A surface that mixes exposed hydrophobic side chains with charged ones poses a double problem for an antibody, which has to cover the greasy patches without leaving the neighbouring charges stripped of water and unpaired. The target here, an LSM domain-containing protein from Paenibacillus, presented such a surface across its strands and loops, and the binder was an antibody Fv. All structures and outcomes below came from computation, and are plausible predictions that no experiment has checked.

Target sequence: MNFRDMIRGFLGSEVEVLTGNDYLDGTLISIDETTLVLQIPPIIYGPPGDVAVIPLSSVELVRVLAA

Starting Fv: VH: QVQLVQSGAEVKKPGASVKVSCKASGYNFDPPLIHWVRQAPGQGLEWMGWIHPVFRIANYAQKVQGRVTMTADTSTSTAYMDLRSLRSDDTAVYYCARRPLGGTVDVWGQGTTVTVSS VL: DIVMTQTPLSLSVTPGQPASISCKSSQSLLNDFGRTLLYWYLQKPGQPPQLLILEVSNRYSGVPDRFSGSGSGTDFTLKISRVEAEDVGIYYCMQSIHNRLTFGQGTKVEIK

In silico complex, binder last:
């Protein structure tokens, strides 16, 4: 089972993603052959954010947050 | 109710090291990032870096790279900033601040005054 | 690093009058995900900074509506519609692109 297949089991979960030079958090809403997509949380008292599209090749670590 | 409480003031000689602690309460210490920011007397705010408290992975500002180590102990909900080879221009108030999920730096510690004098 | 430049650096305001602070960034603060990562902080005398405005224009919890933020790209403004005595302090803009923070020089606001 590859990294992509392992992560796909957590669609809908809140995750943290580390890349080589950054940190992102959000809800895992999709993953395809080359990318994963997070729904970025809304700003407190603000509108919902856009989605983050992250190349799987740039991902150093994914942590799934427990509910 | 969310609080960051920092260790007390320090006076150091040039060449020494200082380790400032930042104890969190009122929230889960995991997963938010802890940032460190300093402020020299009469000056603005200068970012030093952040740490992820669980993975203990840190990212440092270029200016302090090589002289700073940021660590955390999740069992005590405490973050630490260790600055080595102190110089007089390291004299500042040092703040810790949390960055929660989906947010930005919102809660700051009270600050720790570090004075470096010959 | 992204350089943040505030003007003016000092502002003396009659109580009840408006105040306006400009912040310019050396590059766009629009991240790859459509968010503009520009924030405003107030540091009251003897206190740590406190968050006022998130992502250009969104007031943090408990912040009065006399504070408003605007701007886009590289040019941003904080406005106080009627300055009160409790608004005295130093105002900082901050950017958080890639979680590497930089602050403006600060704008000291005083009551005259």
């Amino acid at each position: 089972m590859n990294f992509r297949d392992m992560i796909r089991g957590f669609l809908g979960s809140e995750v943290e993603v580390l890349t080589g030079n950054d940190y992102l958090d959000g809800t895992l809403i999709s993953i395809d052959e080359t990318t994963l997509v997070l729904q970025i949380p809304p700003i407190i008292y603000g509108p919902p954010g856009d989605v983050a599209v992250i190349p799987l090749s740039s991902v150093e670590l994914v942590r799934v947050l427990a509910a | 109710q969310v609080q960051l409480v920092q260790s007390g003031a320090e006076v150091k000689k040039p060449g020494a090291s200082v380790k400032v602690s930042c104890k969190a309460s009122g929230y889960n210490f995991d997963p938010p990032l802890i940032h460190w920011v300093r402020q020299a007397p009469g000056q603005g705010l200068e970012w030093m870096g952040w740490i992820h408290p669980v993975f203990r992975i840190a990212n440092y500002a270029q200016k302090v790279q090589g002289r700073v180590t940021m660590t955390a102990d999740t069992s005590t909900s405490t973050a630490y900033m260790d600055l080595r080879s102190l110089r007089s221009d390291d004299t500042a108030v040092y703040y810790c601040a949390r960055r929660p999920l989906g947010g930005t730096v919102d809660v700051w510690g009270q600050g720790t005054t570090v004075t470096v004098s010959s | 690093d992204i350089v943040m430049t505030q003007t003016p650096l000092s502002l003396s305001v009659t109580p009840g009058q408006p105040a306006s602070i400009s912040c310019k960034s050396s590059q766009s603060l629009l991240n790859d995900f459509g968010r503009t990562l520009l924030y405003w902080y107030l540091q009251k005398p003897g206190q740590p900074p406190q968050l006022l405005i998130l992502e250009v224009s969104n007031r943090y919890s408990g912040v009065p509506d006399r504070f408003s933020g605007s701007g886009s790209g590289t040019d941003f403004t904080l406005k106080i519609s009627r300055v009160e005595a409790e608004d005295v302090g130093i105002y900082y803009c901050m950017q958080s692109i890639h979680n590497r923070l930089t602050f403006g020089q600060g704008t000291k606001v005083e009551i005259k």

Residues are numbered sequentially along each chain, not by an antibody scheme, and binder residues are marked heavy or light. Each variant was built on the template, meaning the best design up to that point.

The first variant combined heavy H52->G / light R35->E, in CDR-H2 and CDR-L1. The starting Fv could not be placed reliably on the target, so the partners of both old residues were unknown. According to the prediction, this variant bound worse than the template. It had no dependable pose either, and the cost of removing a ring could not be separated from that of reversing a charge.

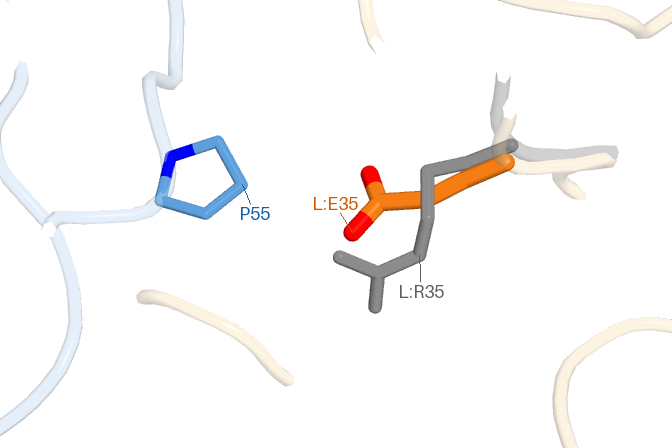
Light R35->E near target P55, with the old binder laid onto the new pose, the old side chain in gray, the new one in orange and the target in blue. Here and below, any dashes link polar atoms that lie close in one sampled model; the text follows the consensus of the predictions, so the two can differ.

Heavy P31->M replaced a CDR-H1 proline, its contacts undefined, with a long flexible side chain. After this mutation, the predicted affinity was lower. The pose remained uncertain, so no contact explained the loss.

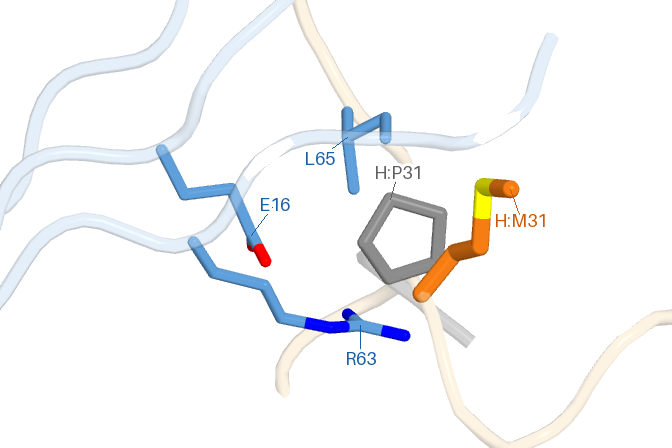
Heavy P31->M beside target E16, R63 and L65.

Heavy R99->N shortened and neutralized a CDR-H3 arginine that had no assigned partner. With this mutation, the modelled hold on the target loosened. No trustworthy interface emerged, although losing a positive charge could plausibly hurt against a target rich in carboxylates.

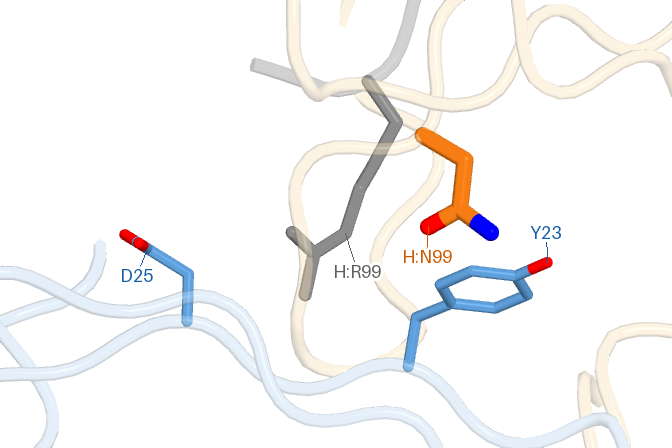
Heavy R99->N beside target Y23 and D25.

Heavy D30->K reversed a charge in CDR-H1, where the aspartate's surroundings were unresolved. Relative to the template, it did not appreciably alter the computed association, and it was not kept. The lysine only grazed target R63, which suggested that it contributed little.

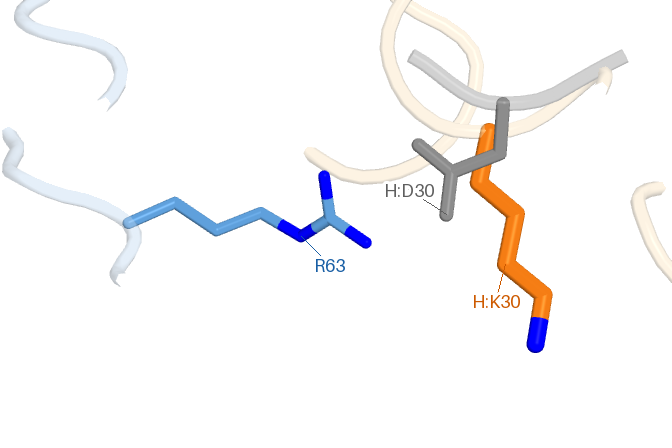
Heavy D30->K beside target R63.

Heavy V54->Q / light N99->F made a CDR-H2 position polar and a CDR-L3 position aromatic, neither having known contacts. The variant probably bound worse, going by the prediction. Its placement was unreliable, and neither mutation could be blamed alone.

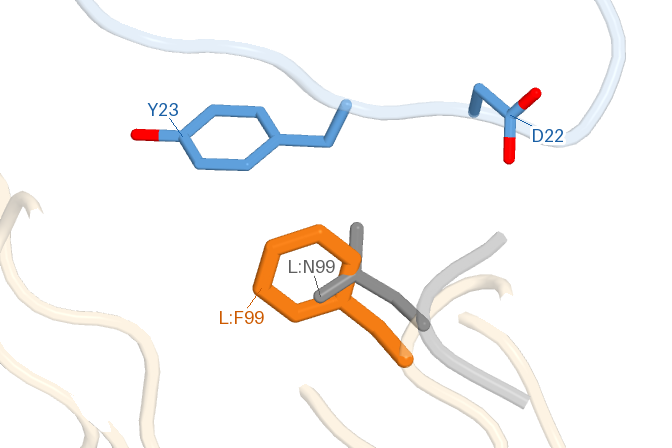
Light N99->F beside target D22 and Y23.

Light N99->I exchanged the same unplaced amide for a branched hydrocarbon. According to the prediction, this variant bound worse than the template. There were no firm contacts to inspect, but isoleucine cannot form side-chain hydrogen bonds, so a polar group may have been needed here.

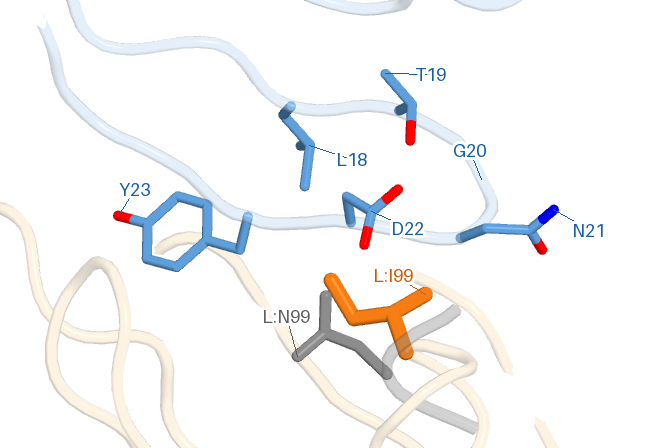
Light N99->I near target L18 through Y23, with the old binder laid onto the new pose.

Light N58->L / light N99->I made both a CDR-L2 and a CDR-L3 asparagine hydrophobic, again with no known partners. After these mutations, the expected affinity was lower. The pose stayed unsettled. Since light N99->I had been unfavorable alone, the result said little about light N58->L.

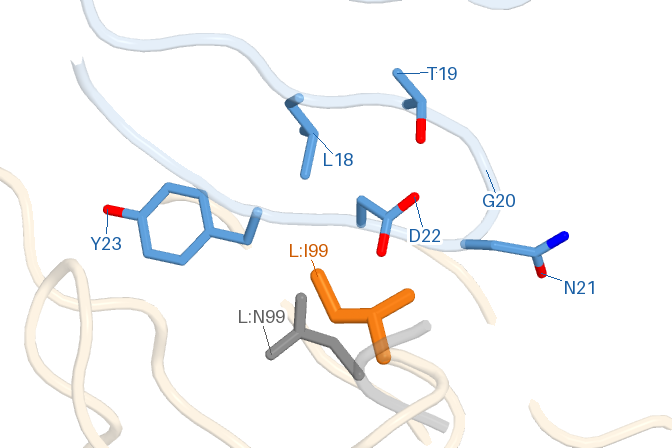
Light N99->I in the double variant near target L18 through Y23, with the old binder laid onto the new pose.

Heavy L33->I moved the branch point of a CDR-H1 side chain whose contacts could not be read. With this mutation, the modelled hold was essentially unchanged, and the starting Fv remained the template. The pose was still ambiguous, though a neutral result was reasonable for two similarly hydrophobic isomers.

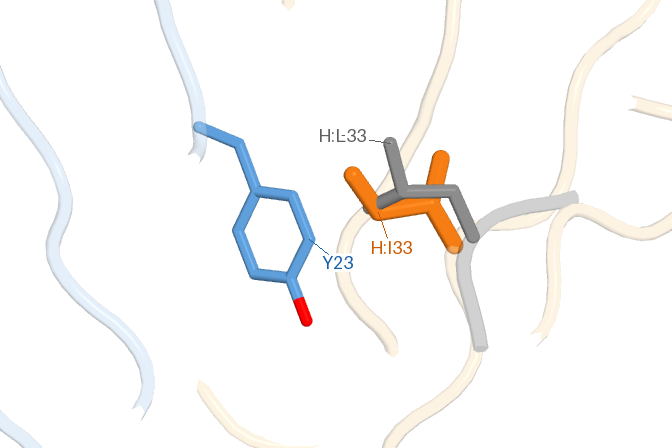
Heavy L33->I beside target Y23.

Heavy I57->R put a long cationic side chain in place of a CDR-H2 isoleucine with no established contacts. Relative to the template, it greatly strengthened the predicted association, and the variant became the new template. The Fv now had a well-defined pose, in which heavy R57 lay against target L18 and formed a salt bridge with target E60. Arginine probably suited this spot because its hydrocarbon stem could cover the leucine while its charged tip reached the carboxylate. Isoleucine could have offered only the hydrocarbon.

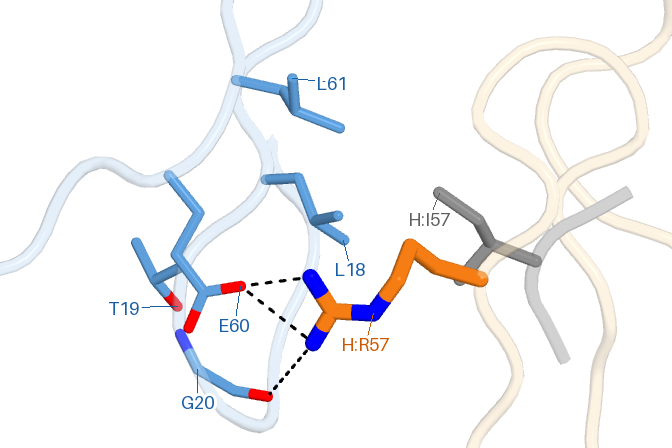
Heavy I57->R among target L18, T19, G20, E60 and L61.

Heavy H52->Y enlarged a CDR-H2 histidine that hydrogen-bonded to target E16 and rested on target Y23. The variant was predicted to bind about equally, and histidine stayed. Tyrosine preserved both interactions and also reached target L18 and L61. Nearby, heavy P32 gained contact with target E16, heavy W50 shifted from target Y23 to D22, and heavy F55 lost its packing against target E16 and L18. The larger ring seemed to redistribute the packing without improving it.

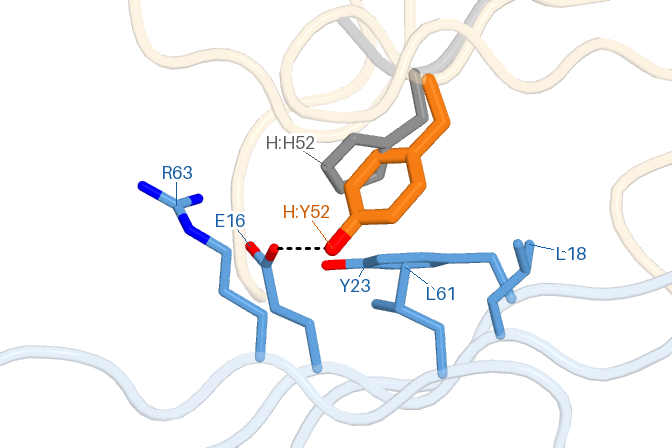
Heavy H52->Y among target E16, L18, Y23, L61 and R63.

Light G34->R / light L54->M changed a CDR-L1 glycine that skimmed target D50 and a framework leucine that sat against target I44. According to the prediction, this variant bound better than the template, and both mutations were carried forward. Light R34 still only brushed target D50, light M54 made glancing contact with target I43, and light F33 lost a backbone hydrogen bond with target D50. These contacts did not account for the gain. Attraction between arginine and aspartate may have helped, as may methionine's flexibility, but neither mutation was tested alone.

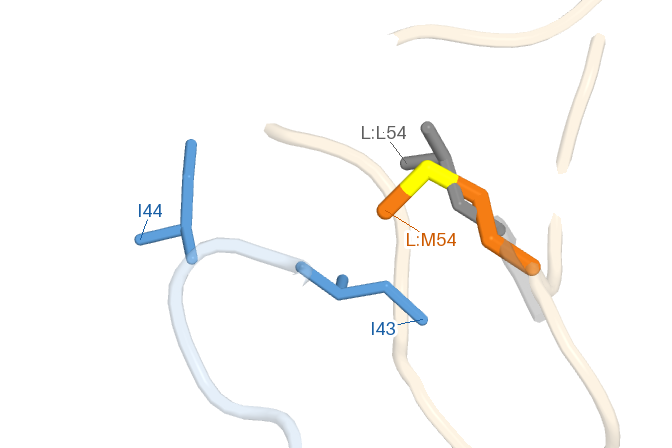
Light L54->M beside target I43 and I44.

Heavy F55->Q replaced a CDR-H2 ring nestled against target L18, L61, V62 and R63. After this mutation, the computed affinity was lower. Glutamine retained target L18 and L61 but lost V62 and R63, and new contacts from heavy W50 to target D22 and heavy H52 to target L18 did not compensate. This largely nonpolar patch apparently preferred a broad aromatic face to an amide.

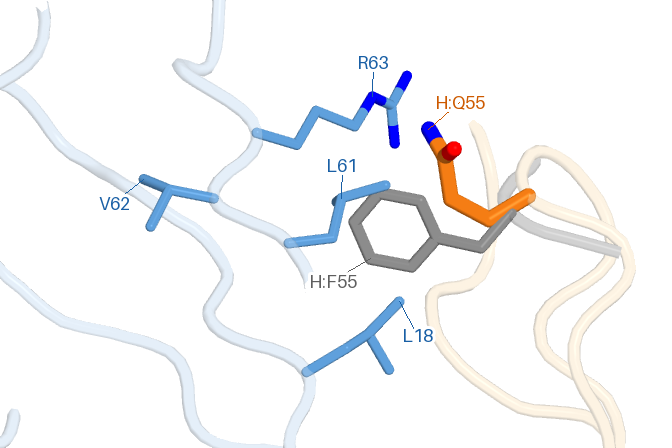
Heavy F55->Q among target L18, L61, V62 and R63.

Heavy P32->G removed a CDR-H1 proline ring that leaned on target Y23. With this mutation, the modelled hold tightened, and glycine joined the template. Its backbone hydrogen-bonded to target E16 and Y23, and heavy D30 no longer sat close to the like charge of target E16. Unlike proline, glycine has a backbone NH and considerable freedom to turn, which probably let the loop settle into a better polar fit.

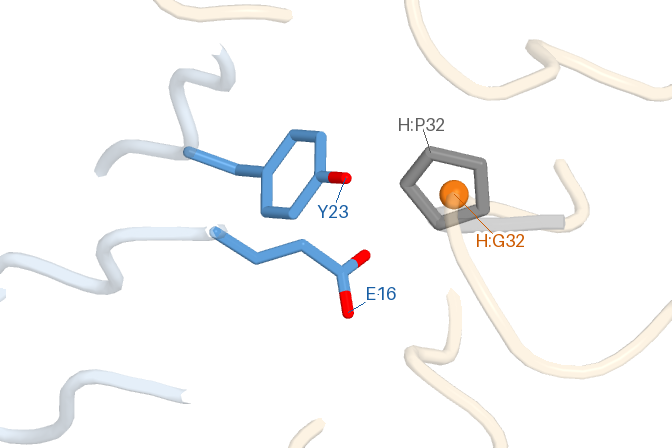
Heavy P32->G beside target E16 and Y23.

Light R35->N shortened a CDR-L1 arginine that hydrogen-bonded to the backbone of target P41. Relative to the template, it weakened the predicted association. Asparagine lost that bond and scarcely reached target I40, so it was probably too short. The earlier glutamate here also lacked arginine's reach and donor groups, though it had come with a second mutation.

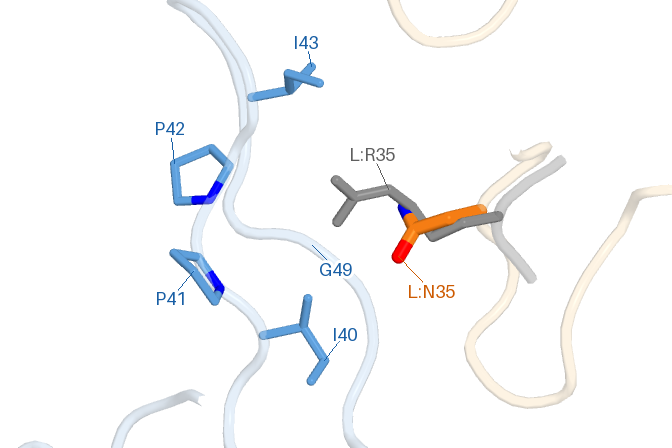
Light R35->N near target I40, P41, P42, I43 and G49.

Heavy P31->K replaced a CDR-H1 proline in marginal contact with target E16, Y23 and R63. The variant probably bound about equally, as modelled, and proline was retained. Lysine lay against target L65, while heavy D30 traded its salt bridge with target R63 for a backbone hydrogen bond. Gain and loss may have cancelled. Why methionine had fared worse here, in an earlier template, remained unclear.

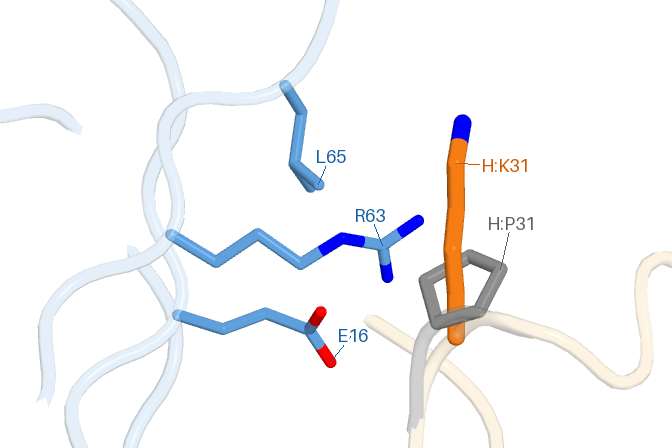
Heavy P31->K beside target E16, R63 and L65.

Heavy R57->K exchanged the CDR-H2 arginine that covered target L18 and paired with target E60 for another cation. According to the prediction, this variant bound much like the template, which kept its arginine. Lysine made both interactions, supporting the inference that a long aliphatic stem ending in a positive charge was what mattered.

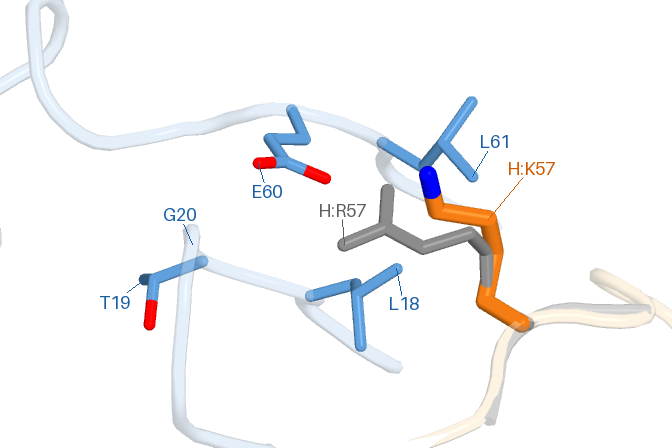
Heavy R57->K among target L18, T19, G20, E60 and L61.

The best design overall carried heavy P32->G / heavy I57->R / light G34->R / light L54->M. It had a confidently modelled interface and was predicted to bind far better than the starting Fv.

Final Fv: VH: QVQLVQSGAEVKKPGASVKVSCKASGYNFDPGLIHWVRQAPGQGLEWMGWIHPVFRRANYAQKVQGRVTMTADTSTSTAYMDLRSLRSDDTAVYYCARRPLGGTVDVWGQGTTVTVSS VL: DIVMTQTPLSLSVTPGQPASISCKSSQSLLNDFRRTLLYWYLQKPGQPPQLLIMEVSNRYSGVPDRFSGSGSGTDFTLKISRVEAEDVGIYYCMQSIHNRLTFGQGTKVEIK

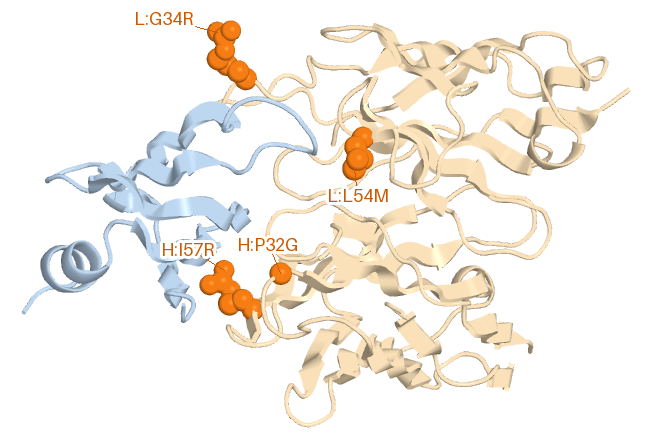
The whole final complex, with the target in pale blue, the binder in pale orange and the side chains that differ from the start as orange spheres.

Against this target, the predictions favored hydrophobic cover combined with polar partners for the nearby carboxylates. The clearest preference was for a long cation at heavy 57, arginine or lysine, spanning target L18 and E60. They also favored an aromatic ring at heavy 55 over target L18, L61, V62 and R63, glycine at heavy 32 to offer its backbone to target E16 and Y23, and a long hydrogen-bond donor at light 35 to reach target P41. Light R34 and M54, which in the final model rested on target D50 and on target I43 and I44 respectively, were supported only as a pair.

The final pose also suggested reasons for some early losses. Heavy R99 lay on target Y23 and formed a salt bridge with target D25, while light N99 hydrogen-bonded to target D22 and the backbone of target Y23, arguing for a long cation and a small polar side chain respectively. Heavy 52 accepted either histidine or tyrosine, and heavy 30, 31 and 33 each tolerated one substitution without gain. The changes to avoid, as predicted, were shortening heavy R99 or light R35, making light 99 hydrophobic, trading the heavy F55 ring for an amide, and placing methionine at heavy 31.